Designing a nanobody against Clostridium ribose 5-phosphate isomerase

The target is ribose 5-phosphate isomerase from Clostridium, possibly a single domain of it: MYNADKYKKIIDIICSIKGIDENELCKILKDKDLKYLLFLFLKKYKCDNLERISRDFFINNKKVVNYNFRKAQEKLLINSQFREIYFEIEKEIEK

The starting nanobody, numbered sequentially like the target, is: QVQLQESGGGLVQAGGSLRLSCAASGNITDSFYFGWYRQAPGKEREFVAAILDDGRIIYADSVKGRFTISRDNAKNTVYLQMNSLKPEDTAVYYCASIMIPYWGQGTQVTVSS

Predicted complex (target, then binder):
């Protein structure tokens, strides 16, 4: 099943964690944990189309996306609190 | 479902070595990532080592230089070679998949002084 609709759901859920308004998406990138969660889920649900990411987050370099994904994977491995947050969000996305 | 089975734990004197194995079985259709975690009595579970599907290997600082993780893809098995063991390494060691929480039941490692 193709996952085009998950993009908005991922962003909405991440914004809700810190009360970020949809007009304030740049705040996701300024919070390291939210940024990492964003890239983990965009990659997981194959919603990491560079066109959409560049439009909403002004990141038009695939190397930046991949770098942040790699750093997010490392934190997911090491940090138990970050892992708990990740799995809570995953449950919300899968509803 | 993937099943994870740890083995290789036991009692060893400080300075000794053990080799843990984690065999994956069940309906495996995709590659997956492996990690080792441990939990000592009265402590939180902590990360030990992982090998990622892109070949990166990551160690906790407390085990760098003493532990080596490796993977045999043909057998769907991950190994943790533990050298220069210390009493502080005493814990139940768990194998887990990083992207989906597939768990083993754990294997006890006890390091005596």
């Amino acid at each position: 099943m193709y996952n085009a609709d998950k993009y908005k759901k991922i962003i909405d859920i991440i914004c809700s964690i810190k009360g970020i308004d949809e007009n304030e998406l740049c705040k996701i990138l300024k919070d390291k944990d939210l940024k990492y969660l964003l890239f983990l889920f965009l990659k997981k649900y194959k919603c990491d189309n560079l066109e959409r990411i560049s439009r909403d987050f002004f990141i038009n370099n695939k190397k930046v996306v991949n770098y942040n994904f790699r750093k997010a994977q490392e934190k997911l491995l090491i940090n138990s609190q970050f892992r708990e947050i990740y799995f809570e969000i995953e449950k919300e996305i899968e509803k | 479902q993937v099943q994870l089975q740890e083995s290789g734990g036991g009692l060893v004197q400080a300075g000794g070595s053990l080799r843990l194995s984690c065999a994956a079985s069940g309906n495996i259709t995709d590659s997956f990532y492996f990690g080792w975690y441990r939990q000592a009595p009265g402590k939180e579970r902590e990360f030990v080592a992982a090998i990622l599907d892109d070949g990166r290997i990551i160690y906790a600082d407390s085990v760098k230089g003493r532990f080596t993780i490796s993977r045999d893809n043909a057998k769907n098995t991950v190994y943790l070679q533990m050298n220069s063991l210390k009493p502080e390494d005493t814990a139940v060691y768990y194998c887990a998949s990083i992207m989906i929480p597939y768990w083993g039941q754990g294997t006890q490692v006890t390091v005596s002084s």

All structures and binding effects here come from computation, not from measurement.

What happens when D53T replaces an aspartate in the binder's CDR2 loop with threonine? The modelled interaction gets weaker, so the starting design remains the running best. Asp53 has no lasting contact with the target, and the candidate cannot be placed reliably, so contacts do not explain the loss.

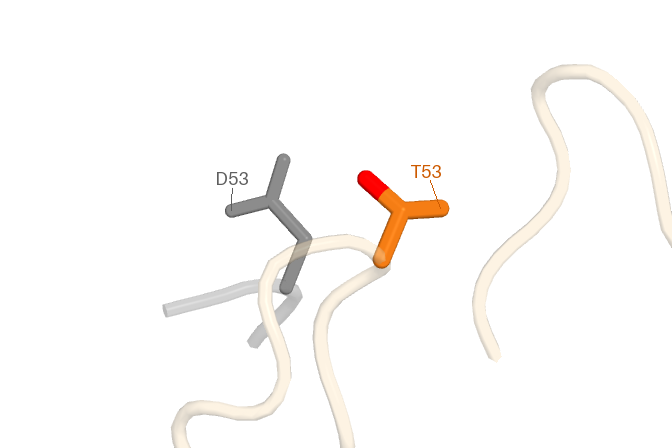
The D53T change, with the old side chain gray and the new one orange; target residues, blue in close-ups, are too distant to appear here. Throughout, dashed lines are the polar contacts of just the one model drawn; the text follows the consensus of the predictions, so the two can differ.

How does P101N, which puts asparagine in place of a CDR3 proline, fare? It strengthens the modelled interaction and is carried forward. Asn101 rests against the target's Phe87 just as proline did, while the binder's Leu52 gains contact with target Gln73. A freer backbone or a polar side chain may suit this spot, though the contacts do not settle why.

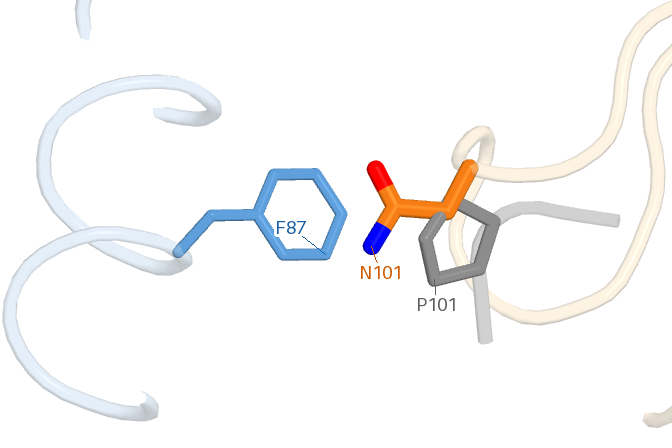
P101N beside the target's Phe87.

Suppose Y33P in CDR1 comes together with I98V in CDR3: what follows? The modelled interaction grows stronger, and both changes join the running best. Binder Tyr33 touched and hydrogen-bonded to target Gln73, whereas Pro33 lies against Gln73 and Leu77. Where Ile98 had no stable partner, Val98 meets the target's Leu76, Leu77 and Arg83.

Elsewhere, binder Asp53 gains a hydrogen bond to Gln73, and binder Met99 reaches target Lys43 and Lys44. In exchange, the binder's Leu52 leaves Leu77, and its Arg56 loses polar links to target Gln73 and Glu74. Smaller side chains may let the loops settle closer, but neither change can be credited alone.

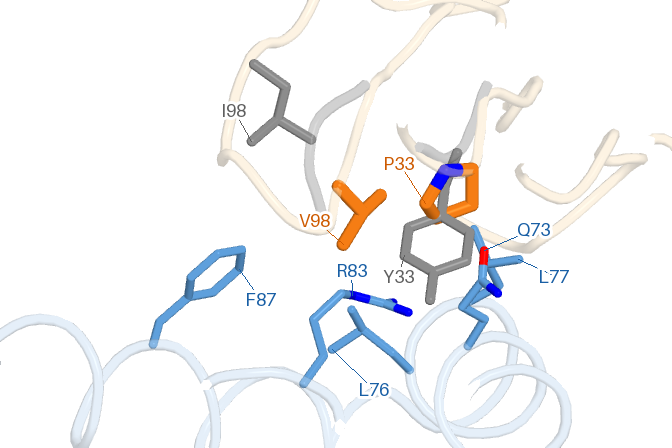
Y33P and I98V near target Gln73, Leu76, Leu77, Arg83 and Phe87, with the old binder laid onto the new pose.

What does I100L, an exchange of isomers in CDR3, do? The modelled interaction gets stronger, and this candidate becomes the running best. Ile100 only grazed the target's Lys44, while Leu100 packs against it. Moving the branch farther from the backbone probably gives a better fit to lysine's long hydrocarbon stem.

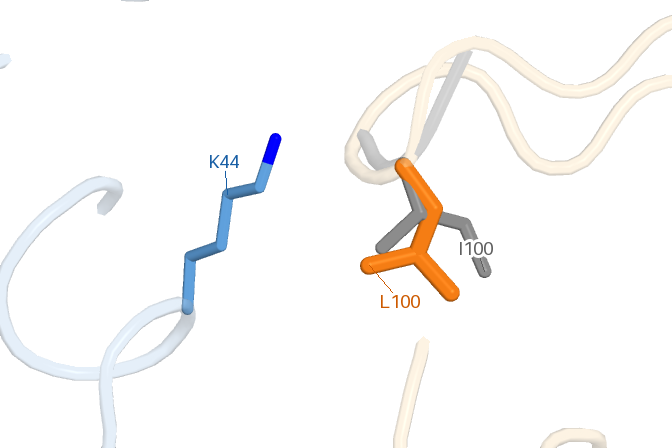
I100L next to the target's Lys44.

What if F32Q and P33W move an aromatic ring one place along CDR1? The result is a weaker modelled interaction, and neither change is kept. Gln32 lacks the faint contact Phe32 had with target Lys44. Trp33 covers target Gln73, Leu76 and Leu77, but binder Asp53 loses its hydrogen bonding to Gln73, which binder Arg56 now engages. The bulky ring may disturb its neighbours, although the two changes cannot be separated.

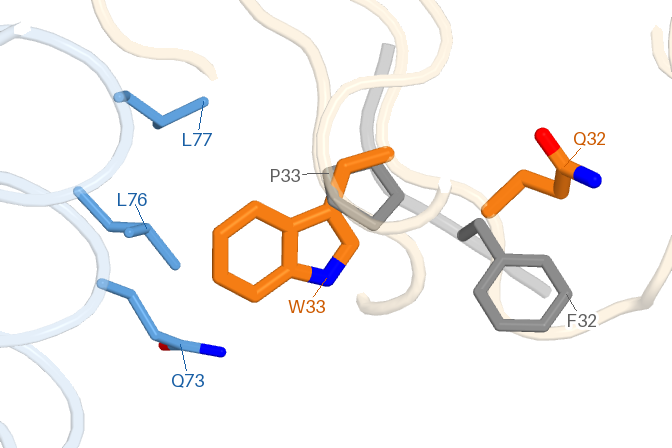
F32Q and P33W with target Gln73, Leu76 and Leu77, the old binder superposed on the new pose.

How does the binder respond to N101L, a nonpolar side chain of similar size in CDR3? Its modelled interaction becomes much weaker, so Asn101 stays. Leu101 does not hold the contact with target Phe87, and binder Pro33 and Leu52 come away from target Gln73. Evidently an aromatic neighbour does not guarantee that a greasier residue will fit.

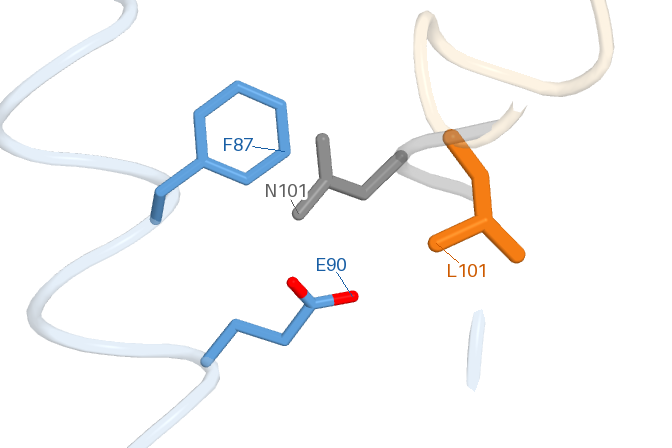
N101L near the target's Phe87 and Glu90.

What comes of V98E, which puts an acid into CDR3? The modelled interaction weakens sharply, and the change is dropped. Val98 sat against target Leu76, Leu77 and Arg83, but Glu98 keeps hold of none of them, and binder Asp53 loses its bonds to target Gln73. The likely cost is stripping water from a charge beside leucines, with no salt bridge to Arg83 in return.

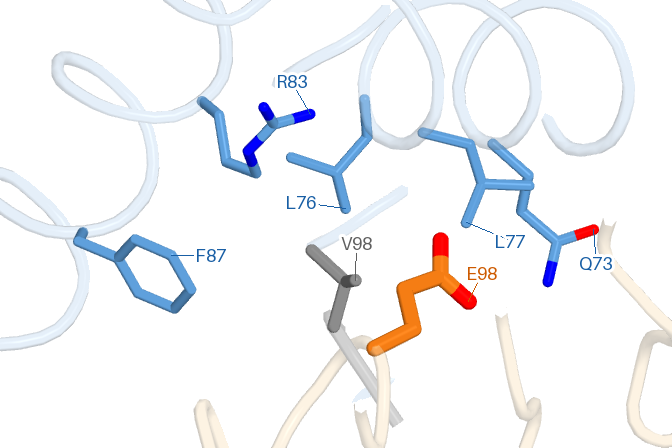
V98E among target Gln73, Leu76, Leu77, Arg83 and Phe87.

And N101V, with a compact branched side chain in CDR3? This leaves the modelled interaction far weaker than that of the running best. Asn101 lay against target Phe87, but the valine candidate has no dependable structure to compare. As with leucine, we can only infer that branched hydrocarbons suit this position poorly.

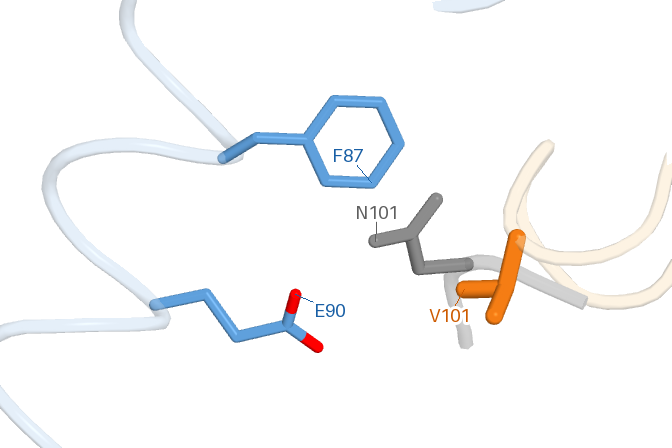
N101V with the target's Phe87 and Glu90.

What happens if A50W swaps a CDR2 methyl group for a large ring? A much weaker modelled interaction results, and Ala50 is retained. Both residues touch target Leu77, so tryptophan finds no new partner, while binder Ile58 loses target Ile78. There is probably too little room here for the extra bulk.

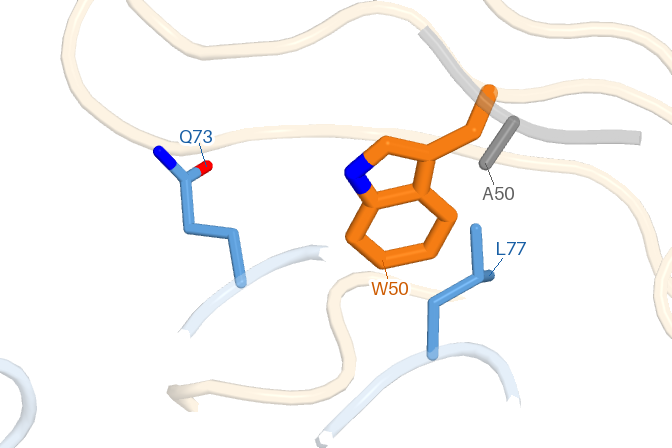
A50W beside target Gln73 and Leu77.

Where does L52K, adding a positive charge to CDR2, lead? It weakens the modelled interaction and is set aside. Leu52 leaned on target Gln73, whereas Lys52 leans on Leu77 and forms no salt bridge with the target's nearby Glu74. Binder Val98 gains target Phe87, but binder Met99 loses Lys43. An unpaired charge beside a nonpolar surface is a plausible cause.

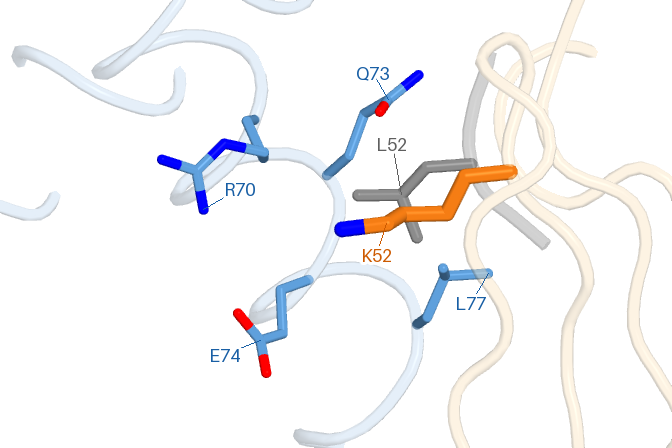
L52K near target Arg70, Gln73, Glu74 and Leu77.

What if D53A in CDR2 and N101A in CDR3 trim two polar residues to alanine? The modelled interaction stays about the same, and the running best is unchanged. Ala53 gives up the side-chain hydrogen bond to target Gln73 but keeps the backbone one, along with contact to target Phe69. Ala101 still touches target Phe87. Binder Phe32 gains Lys44 on the target as Met99 loses Lys43. Either both changes are mild here, or their effects cancel.

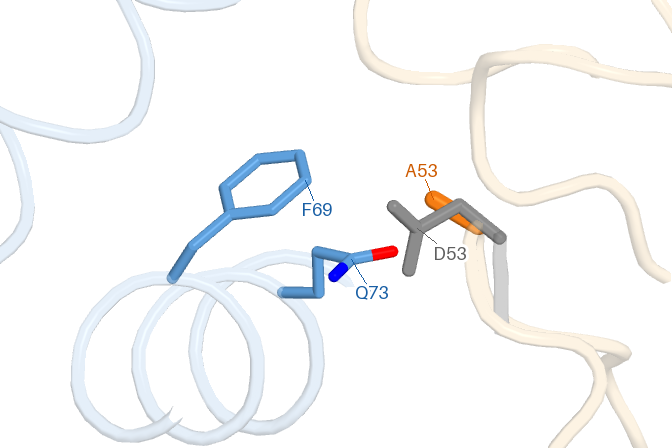
D53A with the target's Phe69 and Gln73.

How do two neighbouring aromatics in CDR3, V98W and M99Y, work out? The modelled interaction gets far weaker, and both are discarded. In the running best, Val98 fits against target Leu76, Leu77 and Arg83, while Met99 lies among target Leu40, Lys43, Lys44, Phe69 and Leu76, with a backbone hydrogen bond to Tyr86. The candidate yields no trustworthy pose, so crowding is only a guess.

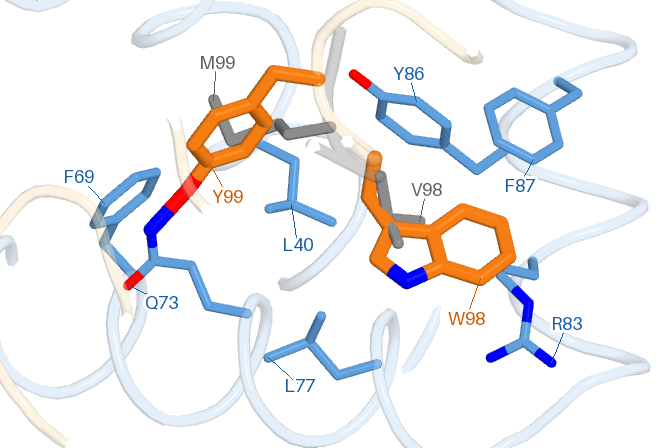
V98W and M99Y amid target Leu40, Phe69, Gln73, Leu77, Arg83, Tyr86 and Phe87.

What about pairing P33N in CDR1 with I58V in CDR2? Together they make the modelled interaction weaker, so the running best stands. Asn33 loses proline's contacts with target Gln73 and Leu77. The shorter Val58 merely brushes target Glu74, where Ile58 rested on Ile78, and binder Asp53 no longer bonds to Gln73. Lost packing at either position could be responsible.

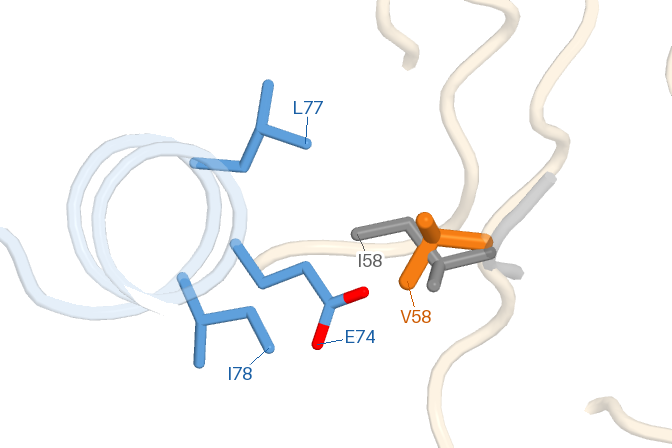
I58V near target Glu74, Leu77 and Ile78.

What does M99Y do by itself? It makes the modelled interaction much weaker, and methionine stays. Tyr99 hydrogen-bonds to target Gln73 and touches Leu76 and Leu77, but abandons methionine's contacts with Leu40, Lys43, Lys44, Phe69 and Tyr86. A flexible chain seems able to enter a recess that a rigid ring cannot. This change alone could account for the loss seen when it came with V98W.

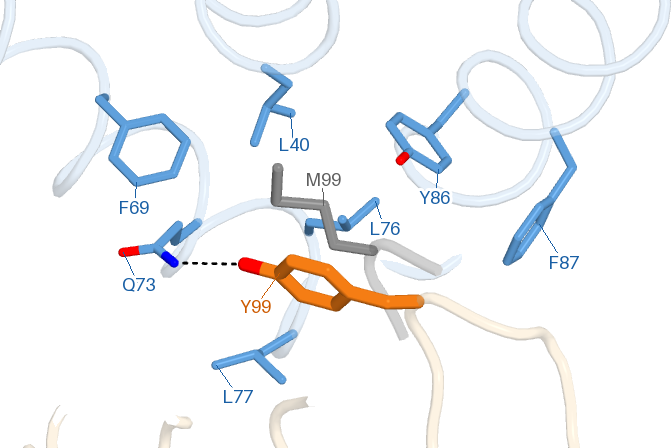
M99Y with target Leu40, Phe69, Gln73, Leu76, Leu77, Tyr86 and Phe87.

Suppose D53P brings proline into CDR2: which way does it go? The modelled interaction weakens, and the change is not kept. Asp53 touched target Phe69 and bonded to Gln73 through both backbone and side chain, while Pro53 scarcely reaches Gln73. Proline restricts the loop and has no backbone NH to donate, which may explain why it fares worse than alanine did in the earlier pair.

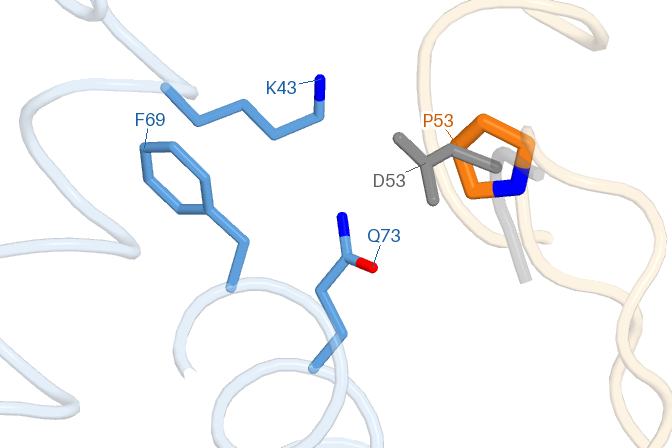
D53P beside target Lys43, Phe69 and Gln73.

What follows from P33R, a long, positively charged side chain in CDR1? The modelled interaction turns far weaker, so Pro33 remains. Arg33 finds no lasting partner to replace target Gln73 and Leu77. The whole binder shifts, and its Ala50 loses Leu77. Size, charge or both may be at fault.

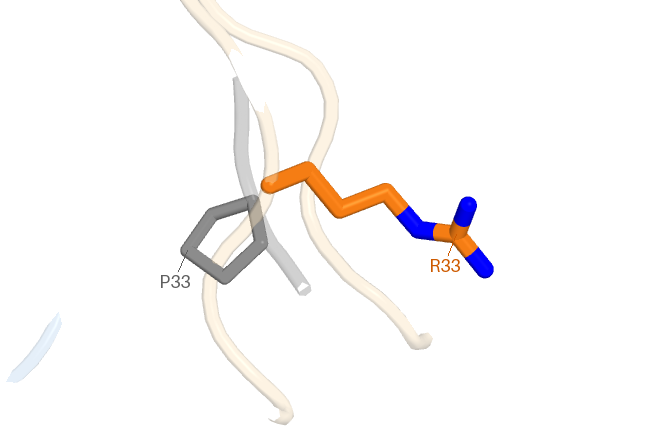
P33R, with the old binder laid onto the new pose and no target residue near enough to draw.

And P33D, a short, negatively charged side chain at the same place? The modelled interaction gets stronger, giving a new running best. Asp33 keeps proline's contact with target Leu77 but not with Gln73. The gains lie nearby in CDR1, where Asp30 forms a salt bridge with target Lys46 and Phe32 settles on target Lys43 and Lys44. Binder Ala50 loses Leu77, and binder Asp53 its backbone bond to Gln73. The benefit appears indirect, perhaps from a loop better placed against the lysines.

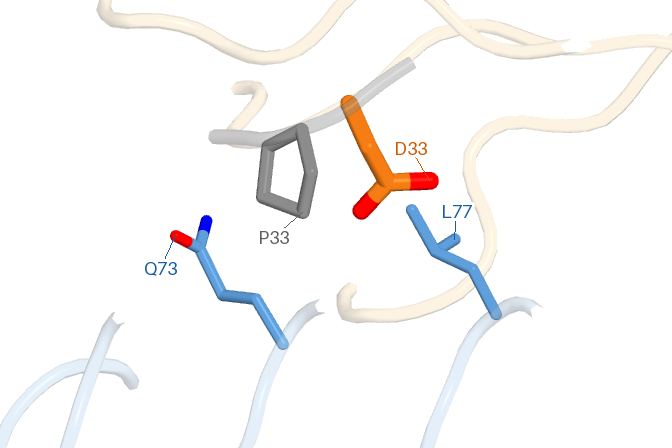
P33D next to target Gln73 and Leu77.

What does N101A do alone in this background? The modelled interaction becomes much weaker, and Asn101 is kept. Alanine still touches target Phe87 but cannot make the hydrogen bond that Asn101 now offers target Glu90. The binder's Asp30 and Phe32 also lose their lysine contacts. The same change made little difference alongside D53A and Pro33, so its effect seems to depend on the rest of the binder.

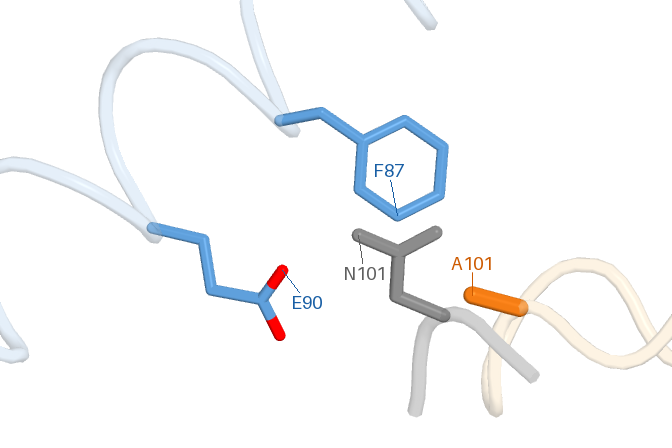
N101A beside target Phe87 and Glu90.

The best design overall carries Y33D, I98V, I100L and P101N, and its modelled interaction is far stronger than that of the starting nanobody: QVQLQESGGGLVQAGGSLRLSCAASGNITDSFDFGWYRQAPGKEREFVAAILDDGRIIYADSVKGRFTISRDNAKNTVYLQMNSLKPEDTAVYYCASVMLNYWGQGTQVTVSS

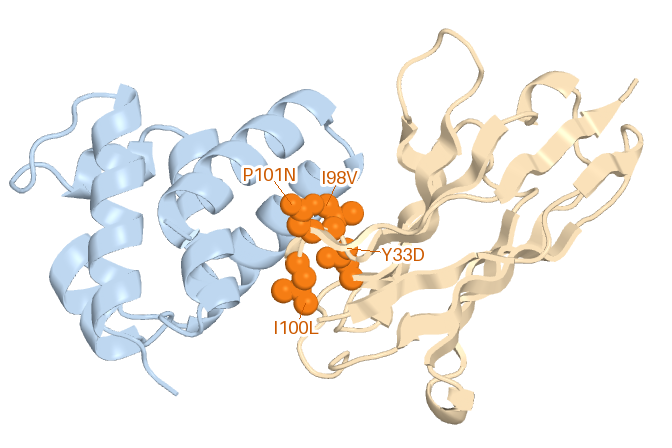
The final complex, with the target pale blue, the binder pale orange and side chains that differ from the start as orange spheres.

So what does this target want from a binder? The predictions favor close nonpolar packing around the target's Leu76, Leu77 and Ile78, supplied by the binder's Val98, Leu52, Ile58 and framework Phe47, with framework Tyr37 bonding to the backbone of Leu77. In CDR3 they favor a flexible methionine at 99 reaching toward target Leu40 and Phe69, leucine at 100 against Lys44, and asparagine at 101, which can both touch Phe87 and bond to Glu90.

Around that core, the predictions favor an acidic CDR1, with aspartate at 33 and with Asp30 and Phe32 meeting the target's lysines. In CDR2, Asp53 and Arg56 bond to target Gln73, and Arg56 also pairs with Glu74. The changes they discourage in the binder are a large ring at 50 or 99, glutamate at 98, a positive charge at 33 or 52, threonine or proline at 53, and a branched hydrocarbon at 101.